Q: The target is a hydrogenase maturation protease from Alphaproteobacteria: MVLPPVADLMPLDVVVIGCGNPNRSDDGVGPHLIAQMRENGVPEHTRIFDGGTDGMSVMYSARGATHLIIVDARVPEGSPGTIYEVPGEVLEAPPNNSLNLHDFRWDHALYAGRRIYGDAFPKTTSVLLIEAATLELGLGLSDEVSRAARTVECRIRDLIDTWSEA

The starting nanobody, numbered sequentially along its chain: QVQLQESGGGSVQPGGSLTLSCAASGYTYNIRGMGWFRQAPGKENEGVAAISINTGGTTYADSVKGRFTISRDNAKDTVYLRMNSLKPEDTAIYYCASQRLDEYTGKLEEYWGQGTQVTVSS

In silico complex, binder last:
Amino acid sequence: MVLPPVADLMPLDVVVIGCGNPNRSDDGVGPHLIAQMRENGVPEHTRIFDGGTDGMSVMYSARGATHLIIVDARVPEGSPGTIYEVPGEVLEAPPNNSLNLHDFRWDHALYAGRRIYGDAFPKTTSVLLIEAATLELGLGLSDEVSRAARTVECRIRDLIDTWSEA
Amino acid sequence: QVQLQESGGGSVQPGGSLTLSCAASGYTYNIRGMGWFRQAPGKENEGVAAISINTGGTTYADSVKGRFTISRDNAKDTVYLRMNSLKPEDTAIYYCASQRLDEYTGKLEEYWGQGTQVTVSS
């Protein structure tokens, strides 16, 4: 007798992780977003975590979830506050040997998490990157990045609503 | 190892109500969720309802939405399935199932109870 997988019946469990270093100006946008979401009210079916710069924290927090959303900063490229949703093909690829610190955090965390946790790692992953204006030592977000964090929160809530209705 | 014990099954007339319970015991650390499946005579096993330990969120099969409610005792590893407005097509063996995360292997392990009979007939 073939039993249906318990996983097929399990309810939505979304983990949102904000990555980054709040002591490096706009690199603090991930942790800022998490604090912002906590203040505005955490959506149903959702757990949120400040992941800092520690990829092990990301992997540990994502264990057992059905969906994973990672928010992180992207290095300045002339359009501060621009929001990038990483294509699924890039999310599935092994990480390259990039010297970009931000790419290193999320792409290596995903790769390691899938290998370590296998079936327990979320099957659906979204990565949202916000282009920084500055990564200099300092506290606080630029205006462009602060506005982008509000937009990304709306996008996250929209994603969760979509998955809840599916 | 997790052991699941169902109770609360029985016979009821159409329109009646029953509440099933499922107690988890043994090594219950990292249970991610618990739920109910059912198997009617001559049919495949189907999911009925589940609840997430992590979020408290729930899922229901379309055939039972609005009639069945799954809930959890926050202080214990016990879940309940309150079944209202029962129909003859709800007649089945109901199985409790759980999913536990094994930290050593990274695998999700499934555990099943022995089943409890629910019969809805005139």

A: All structures and outcomes here come from computation, not from experiment.

Q: What does E110D do in the binder's CDR3?

A: It is computed to be favorable and is kept. Glu110 lay against the target's Pro5 and Val6, hydrogen-bonding to the Val6 backbone. Asp110 gives up Pro5 but keeps the bond, which may suit its shorter, less flexible side chain.

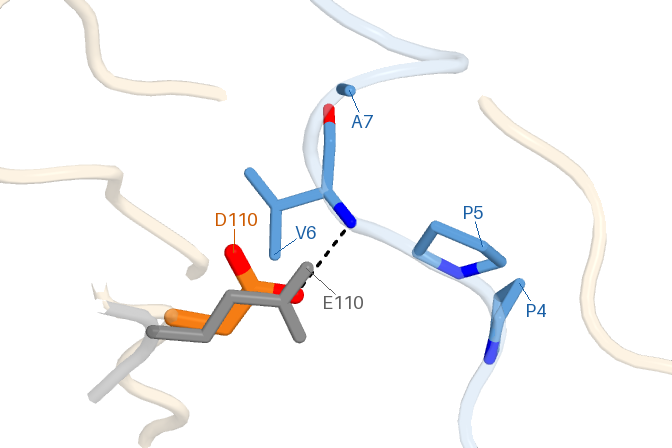
E110D near the target's Pro5 and Val6, with the old side chain gray, the new one orange and target residues blue. These views use one predicted model apiece and draw its polar contacts as dashes; the text follows the consensus of the predictions, so the two can differ.

Q: And Q99R, also in CDR3?

A: This is computed to be strongly unfavorable. Arg99 presses against the target's Val6 and Ala7, which Gln99 only grazed. However, the binder's Arg32 loses its hold on target Gly64 and approaches target Arg47, where like charges may repel.

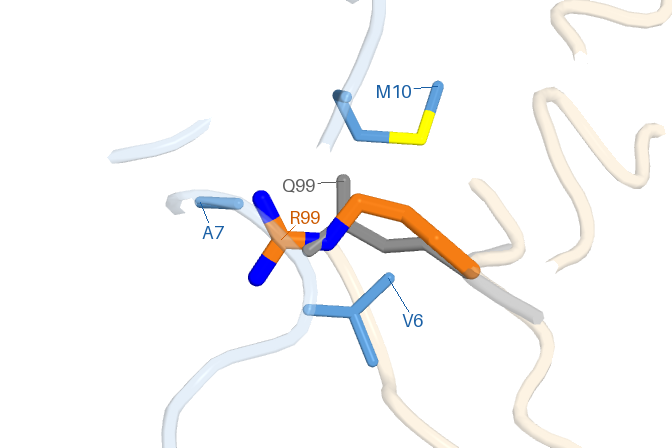
Q99R beside the target's Val6, Ala7 and Met10.

Q: What about G35Y in CDR1 with L108F in CDR3?

A: The pair is computed to be highly unfavorable. Gly35 sat near the target's Leu9, and Leu108 against its Ala120. No reliable complex emerges, so crowding by either new ring is only a guess.

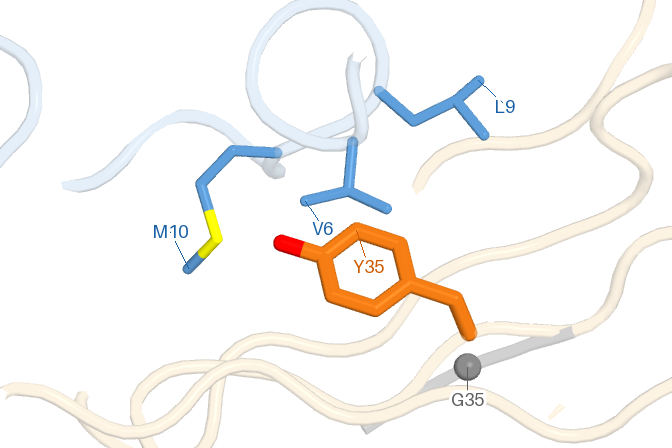
G35Y with the target's Val6, Leu9 and Met10.

Q: How do N54G and T55G fare in CDR2?

A: They are computed to be very unfavorable, leaving the binder's placement uncertain. Asn54 hydrogen-bonded to the target's Asp13, while Thr55 rested against its Asp13, His45 and Arg47. Glycines remove those side chains and may loosen the loop.

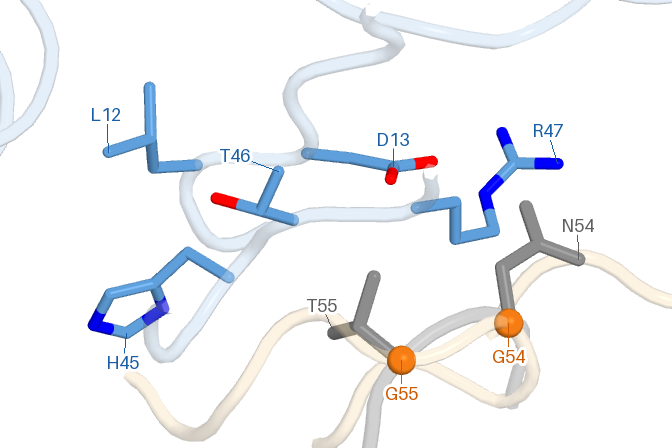
N54G and T55G near the target's Asp13, His45 and Arg47.

Q: Suppose T55W is combined with Q99V?

A: The result is computed to be unfavorable. Val99 sits closer than glutamine to the target's Val6 and Met10. But Trp55 lacks threonine's contact with target Arg47, which binder Asn54 also loses, and binder Arg32 drops its bond to target Gly64. Either edit could be responsible.

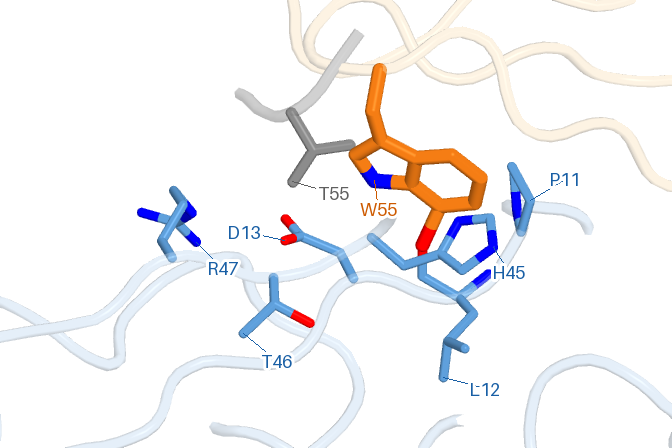
T55W against the target's Asp13, His45 and Arg47.

Q: And M34Y in CDR1 with T55H?

A: This mutant is computed to be unfavorable. Tyr34, like methionine, only brushes the target's Met10. His55 gains a hydrogen bond to the target's Leu12 backbone but loses its Arg47. A ring may fit poorly here, though Tyr34 could also be the cost.

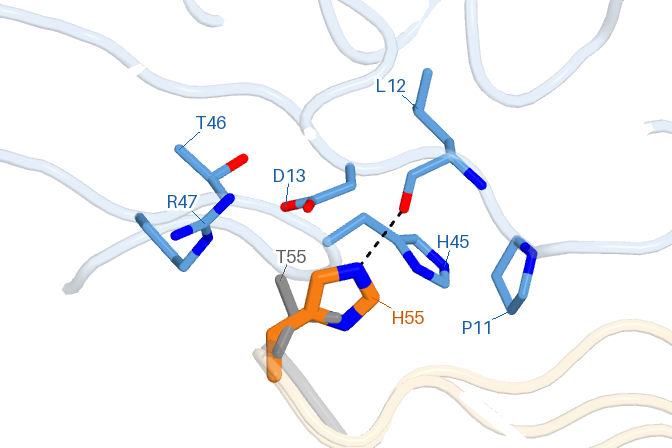
T55H with the target's Leu12, Asp13, His45 and Arg47.

Q: What happens with G33V in CDR1 and G57I in CDR2?

A: Together they are computed to be strongly unfavorable. Gly33 lay near the target's Met10, and Gly57 near its Pro11 and His45. Both edits add branched bulk, but without a dependable model neither can be singled out.

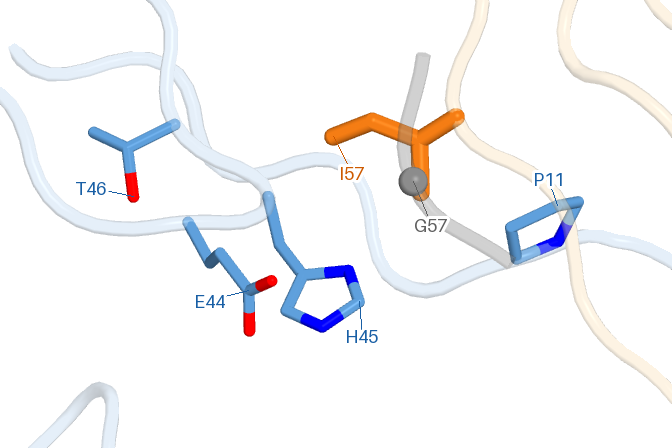
G57I near the target's Pro11 and His45.

Q: What about G57S alone?

A: It is computed to be unfavorable. Ser57 adds a hydrogen bond to the target's His45 that glycine lacked, so the contacts do not explain the outcome.

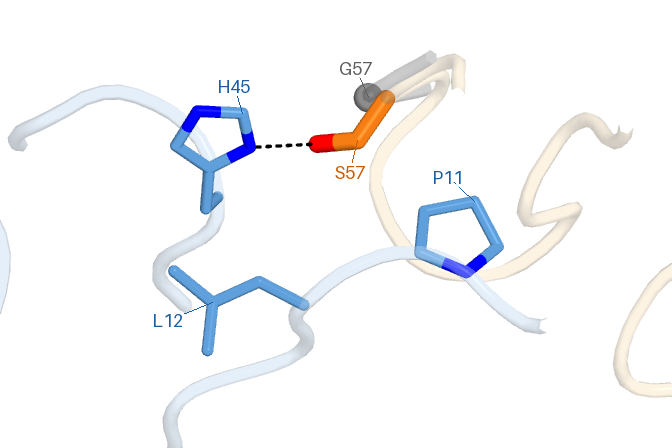
G57S beside the target's Pro11, Leu12 and His45.

Q: And N54G together with G57S?

A: That combination is computed to be highly unfavorable and yields no credible arrangement. Since G57S alone cost less, the binder's Asn54 appears to matter, perhaps through its bond to the target's Asp13.

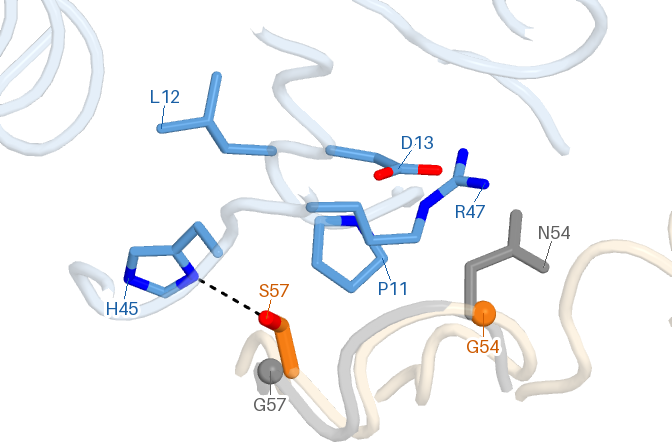
N54G and G57S with the target's Asp13, His45 and Arg47.

Q: How does R32N in CDR1 do with K107R in CDR3?

A: The pair is computed to be favorable and joins Asp110 in the best design so far. Asn32 keeps arginine's hydrogen bond to the target's Gly64 backbone while shedding a positive charge near its Arg47. Arg107 just reaches target Ala120, whereas lysine had no stable partner. This mutant cannot divide the credit.

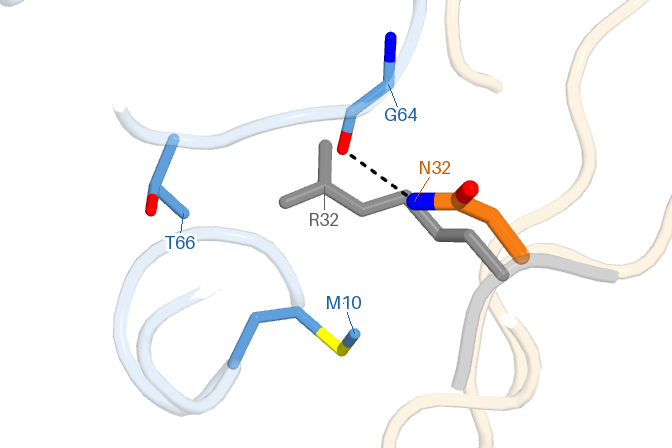
R32N near the target's Met10 and Gly64.

Q: What do G33V and G57S do on that background?

A: They are computed to be favorable, and both carry forward. Where glycine offered little, Val33 nestles among the target's hydrophobic Val6, Met10 and Pro11. Ser57 hydrogen-bonds to target His45 and the Leu12 backbone, which binder Thr55 now bonds to as well. Each edit appeared in an unfavorable mutant earlier, so context seems to matter.

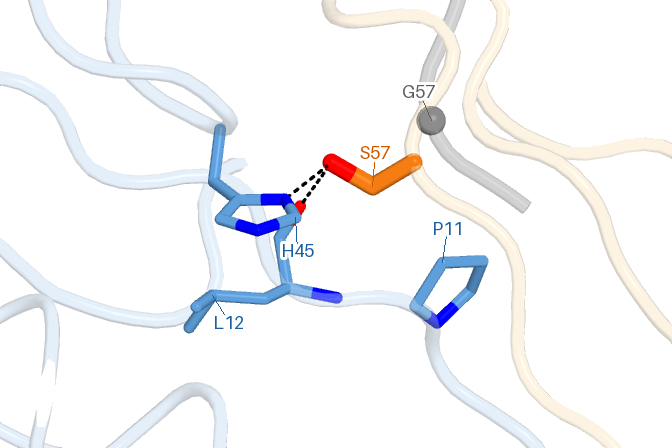
G57S with the target's Pro11, Leu12 and His45.

Q: What about T59W in CDR2 with D110R?

A: This is computed to be unfavorable. Trp59 meets the same target residues as threonine, Leu9 and Pro11. Arg110 trades the bond to the target's Val6 backbone for a salt bridge with its Asp119, and binder Asn32 lets go of target Gly64. The bridge apparently cannot offset these changes.

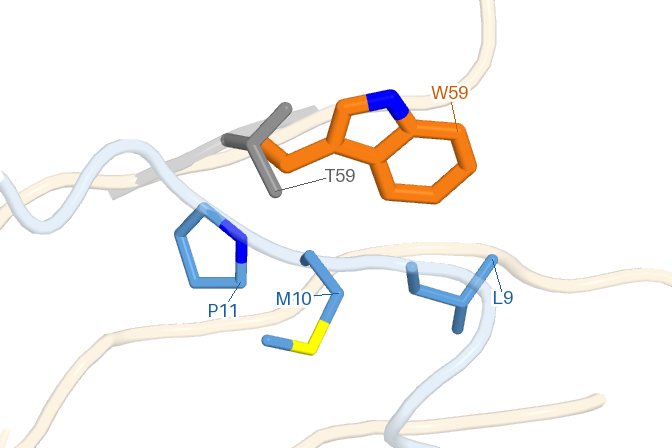
T59W beside the target's Leu9, Met10 and Pro11.

Q: And L101Y with D110K, both in CDR3?

A: These edits are computed to be unfavorable. Leu101 lay against the target's Arg63 and Gly64; tyrosine keeps Arg63 but swaps Gly64 for Ala120. Lys110 still touches target Val6 but cannot accept a backbone hydrogen bond as aspartate did. Either change may contribute.

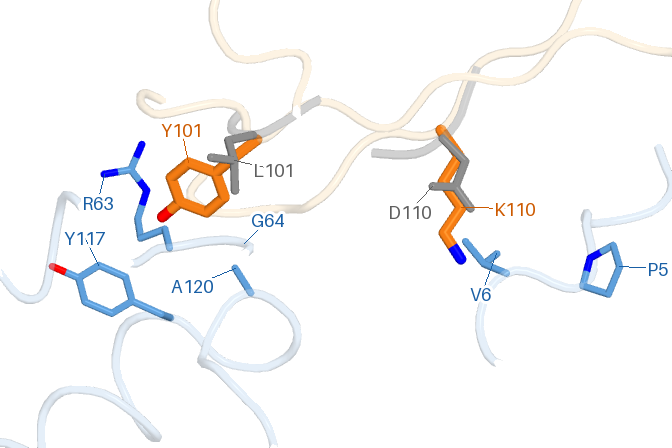
L101Y and D110K with the target's Val6, Arg63, Gly64 and Ala120.

Q: What does L101D do?

A: It is computed to be strongly unfavorable. Asp101 forms a salt bridge with the target's Arg63, yet binder Asn32 and Arg107 lose their backbone bonds to target Gly64 and Ile116. A charge replacing leucine's hydrophobic surface probably unsettles the neighboring contacts.

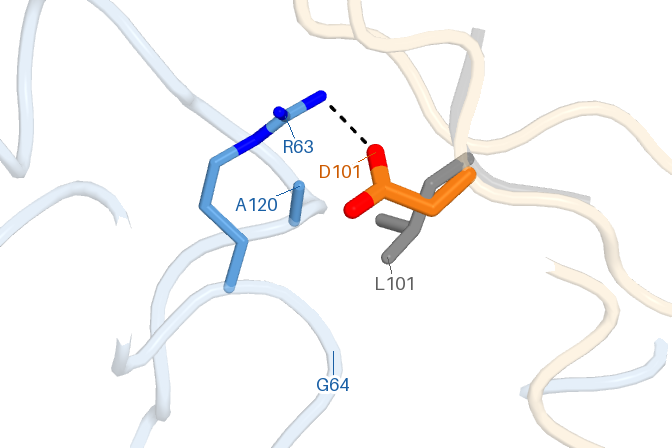
L101D near the target's Arg63 and Gly64.

Q: And L101I with its neighbor D102E?

A: The pair is computed to be roughly neutral and is not kept. Ile101 retains the target's Arg63, though not its Gly64, and Glu102 skims Arg63 as aspartate did. Preserving each side chain's character seems tolerable, even though binder Arg107 loses its bond to target Ile116.

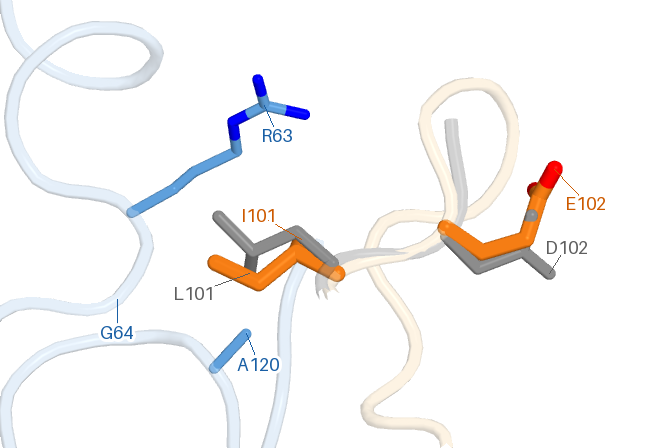
L101I and D102E beside the target's Arg63 and Gly64.

Q: How about R107Q with D110E?

A: The effect is computed to be about neutral, so the best design so far stands. Gln107 abandons arginine's contacts with the target's Ile116, Tyr117 and Gly118. Glu110 touches target Pro5 instead of bonding to Val6. The contacts do not reveal why these losses cost so little.

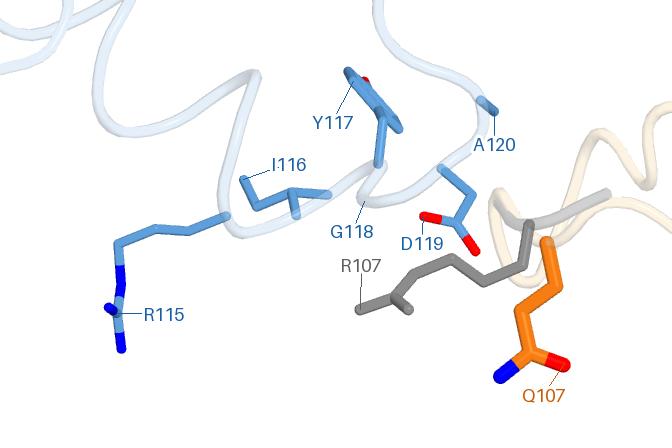
R107Q near the target's Ile116, Tyr117 and Gly118.

Q: What comes of S57F with T105I in CDR3?

A: The mutant is computed to be very unfavorable, with no trustworthy binding geometry. Phenylalanine lacks the hydroxyl that serine offered the target's Leu12 and His45, while Thr105 was only loosely near its Ile116. Both isoleucine and phenylalanine at binder position 57 accompany large losses, suggesting limited room, though neither came alone.

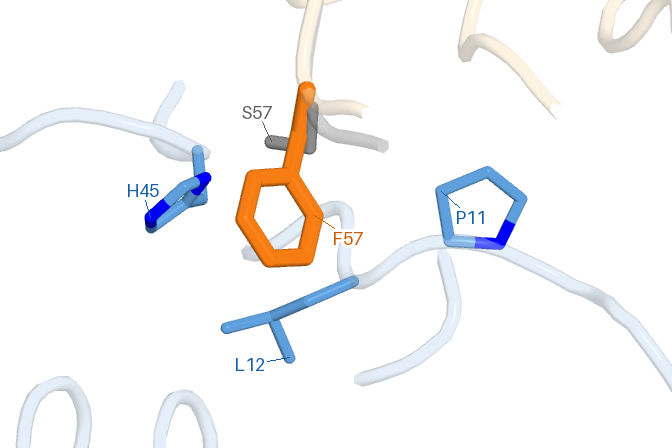
S57F with the target's Pro11, Leu12 and His45.

Q: And the reversion N32R?

A: It is computed to be unfavorable. Arg32 keeps the bond to the target's Gly64 and adds contact with its Met10, but binder Val33, Gln99 and Arg107 lose contacts with target Val6, Met10 and Ile116, respectively. This single edit supports asparagine here, perhaps because it leaves its neighbors room.

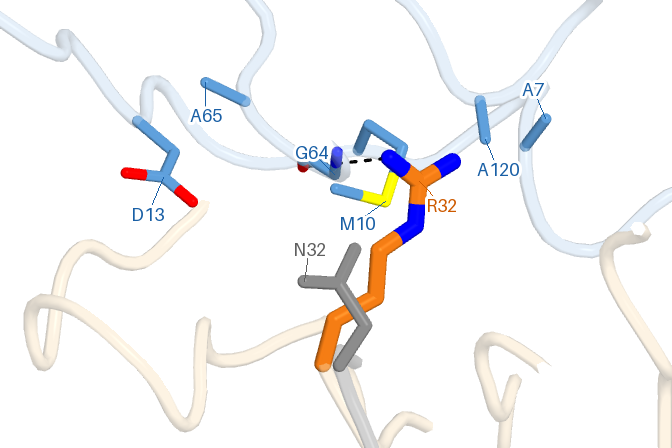
N32R near the target's Met10 and Gly64.

Q: Which design is best overall?

A: The one carrying R32N, G33V, G57S, K107R and E110D, which is computed to be far more favorable than the start and has a confidently predicted interface: QVQLQESGGGSVQPGGSLTLSCAASGYTYNINVMGWFRQAPGKENEGVAAISINTGSTTYADSVKGRFTISRDNAKDTVYLRMNSLKPEDTAIYYCASQRLDEYTGRLEDYWGQGTQVTVSS

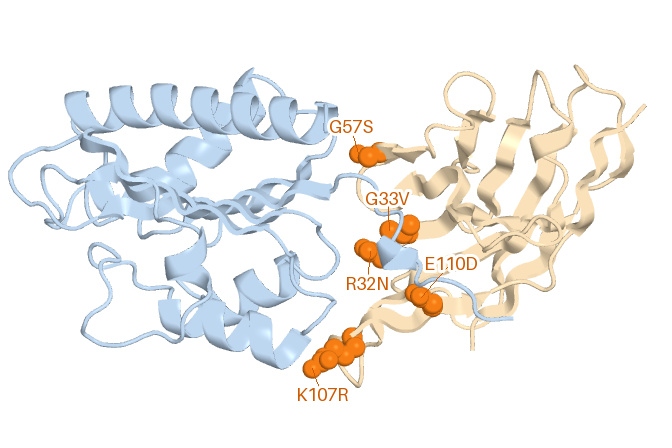
The final complex, with the target pale blue, the binder pale orange and side chains that differ from the start as orange spheres.

Q: What does this target want from a binder?

A: The predictions favor hydrophobic cover for the target's N-terminal stretch, from Leu3 to Pro11. The binder's Val33 and Ala50 supply it, along with Phe37 and Trp112, though the last three were never varied.

Around the target's Leu12, Asp13 and His45, they favor compact polar side chains at binder positions 54, 55 and 57. Asparagine, threonine and serine make hydrogen bonds there, although serine is favorable only in combination.

Binder position 32 prefers asparagine to arginine for bonding to the target's Gly64 backbone, and position 101 suits leucine or isoleucine against its Arg63. Aspartate at binder position 110 is favored for bonding to the target's Val6 backbone, while Arg107 appears less essential.

The predictions argue against glycine at binder position 54, arginine at 99 and aspartate at 101. Less certainly, they discourage bulk at 55 or 57 and positive charge at 110. A new salt bridge or hydrogen bond does not guarantee a predicted gain, especially when established contacts are lost with it.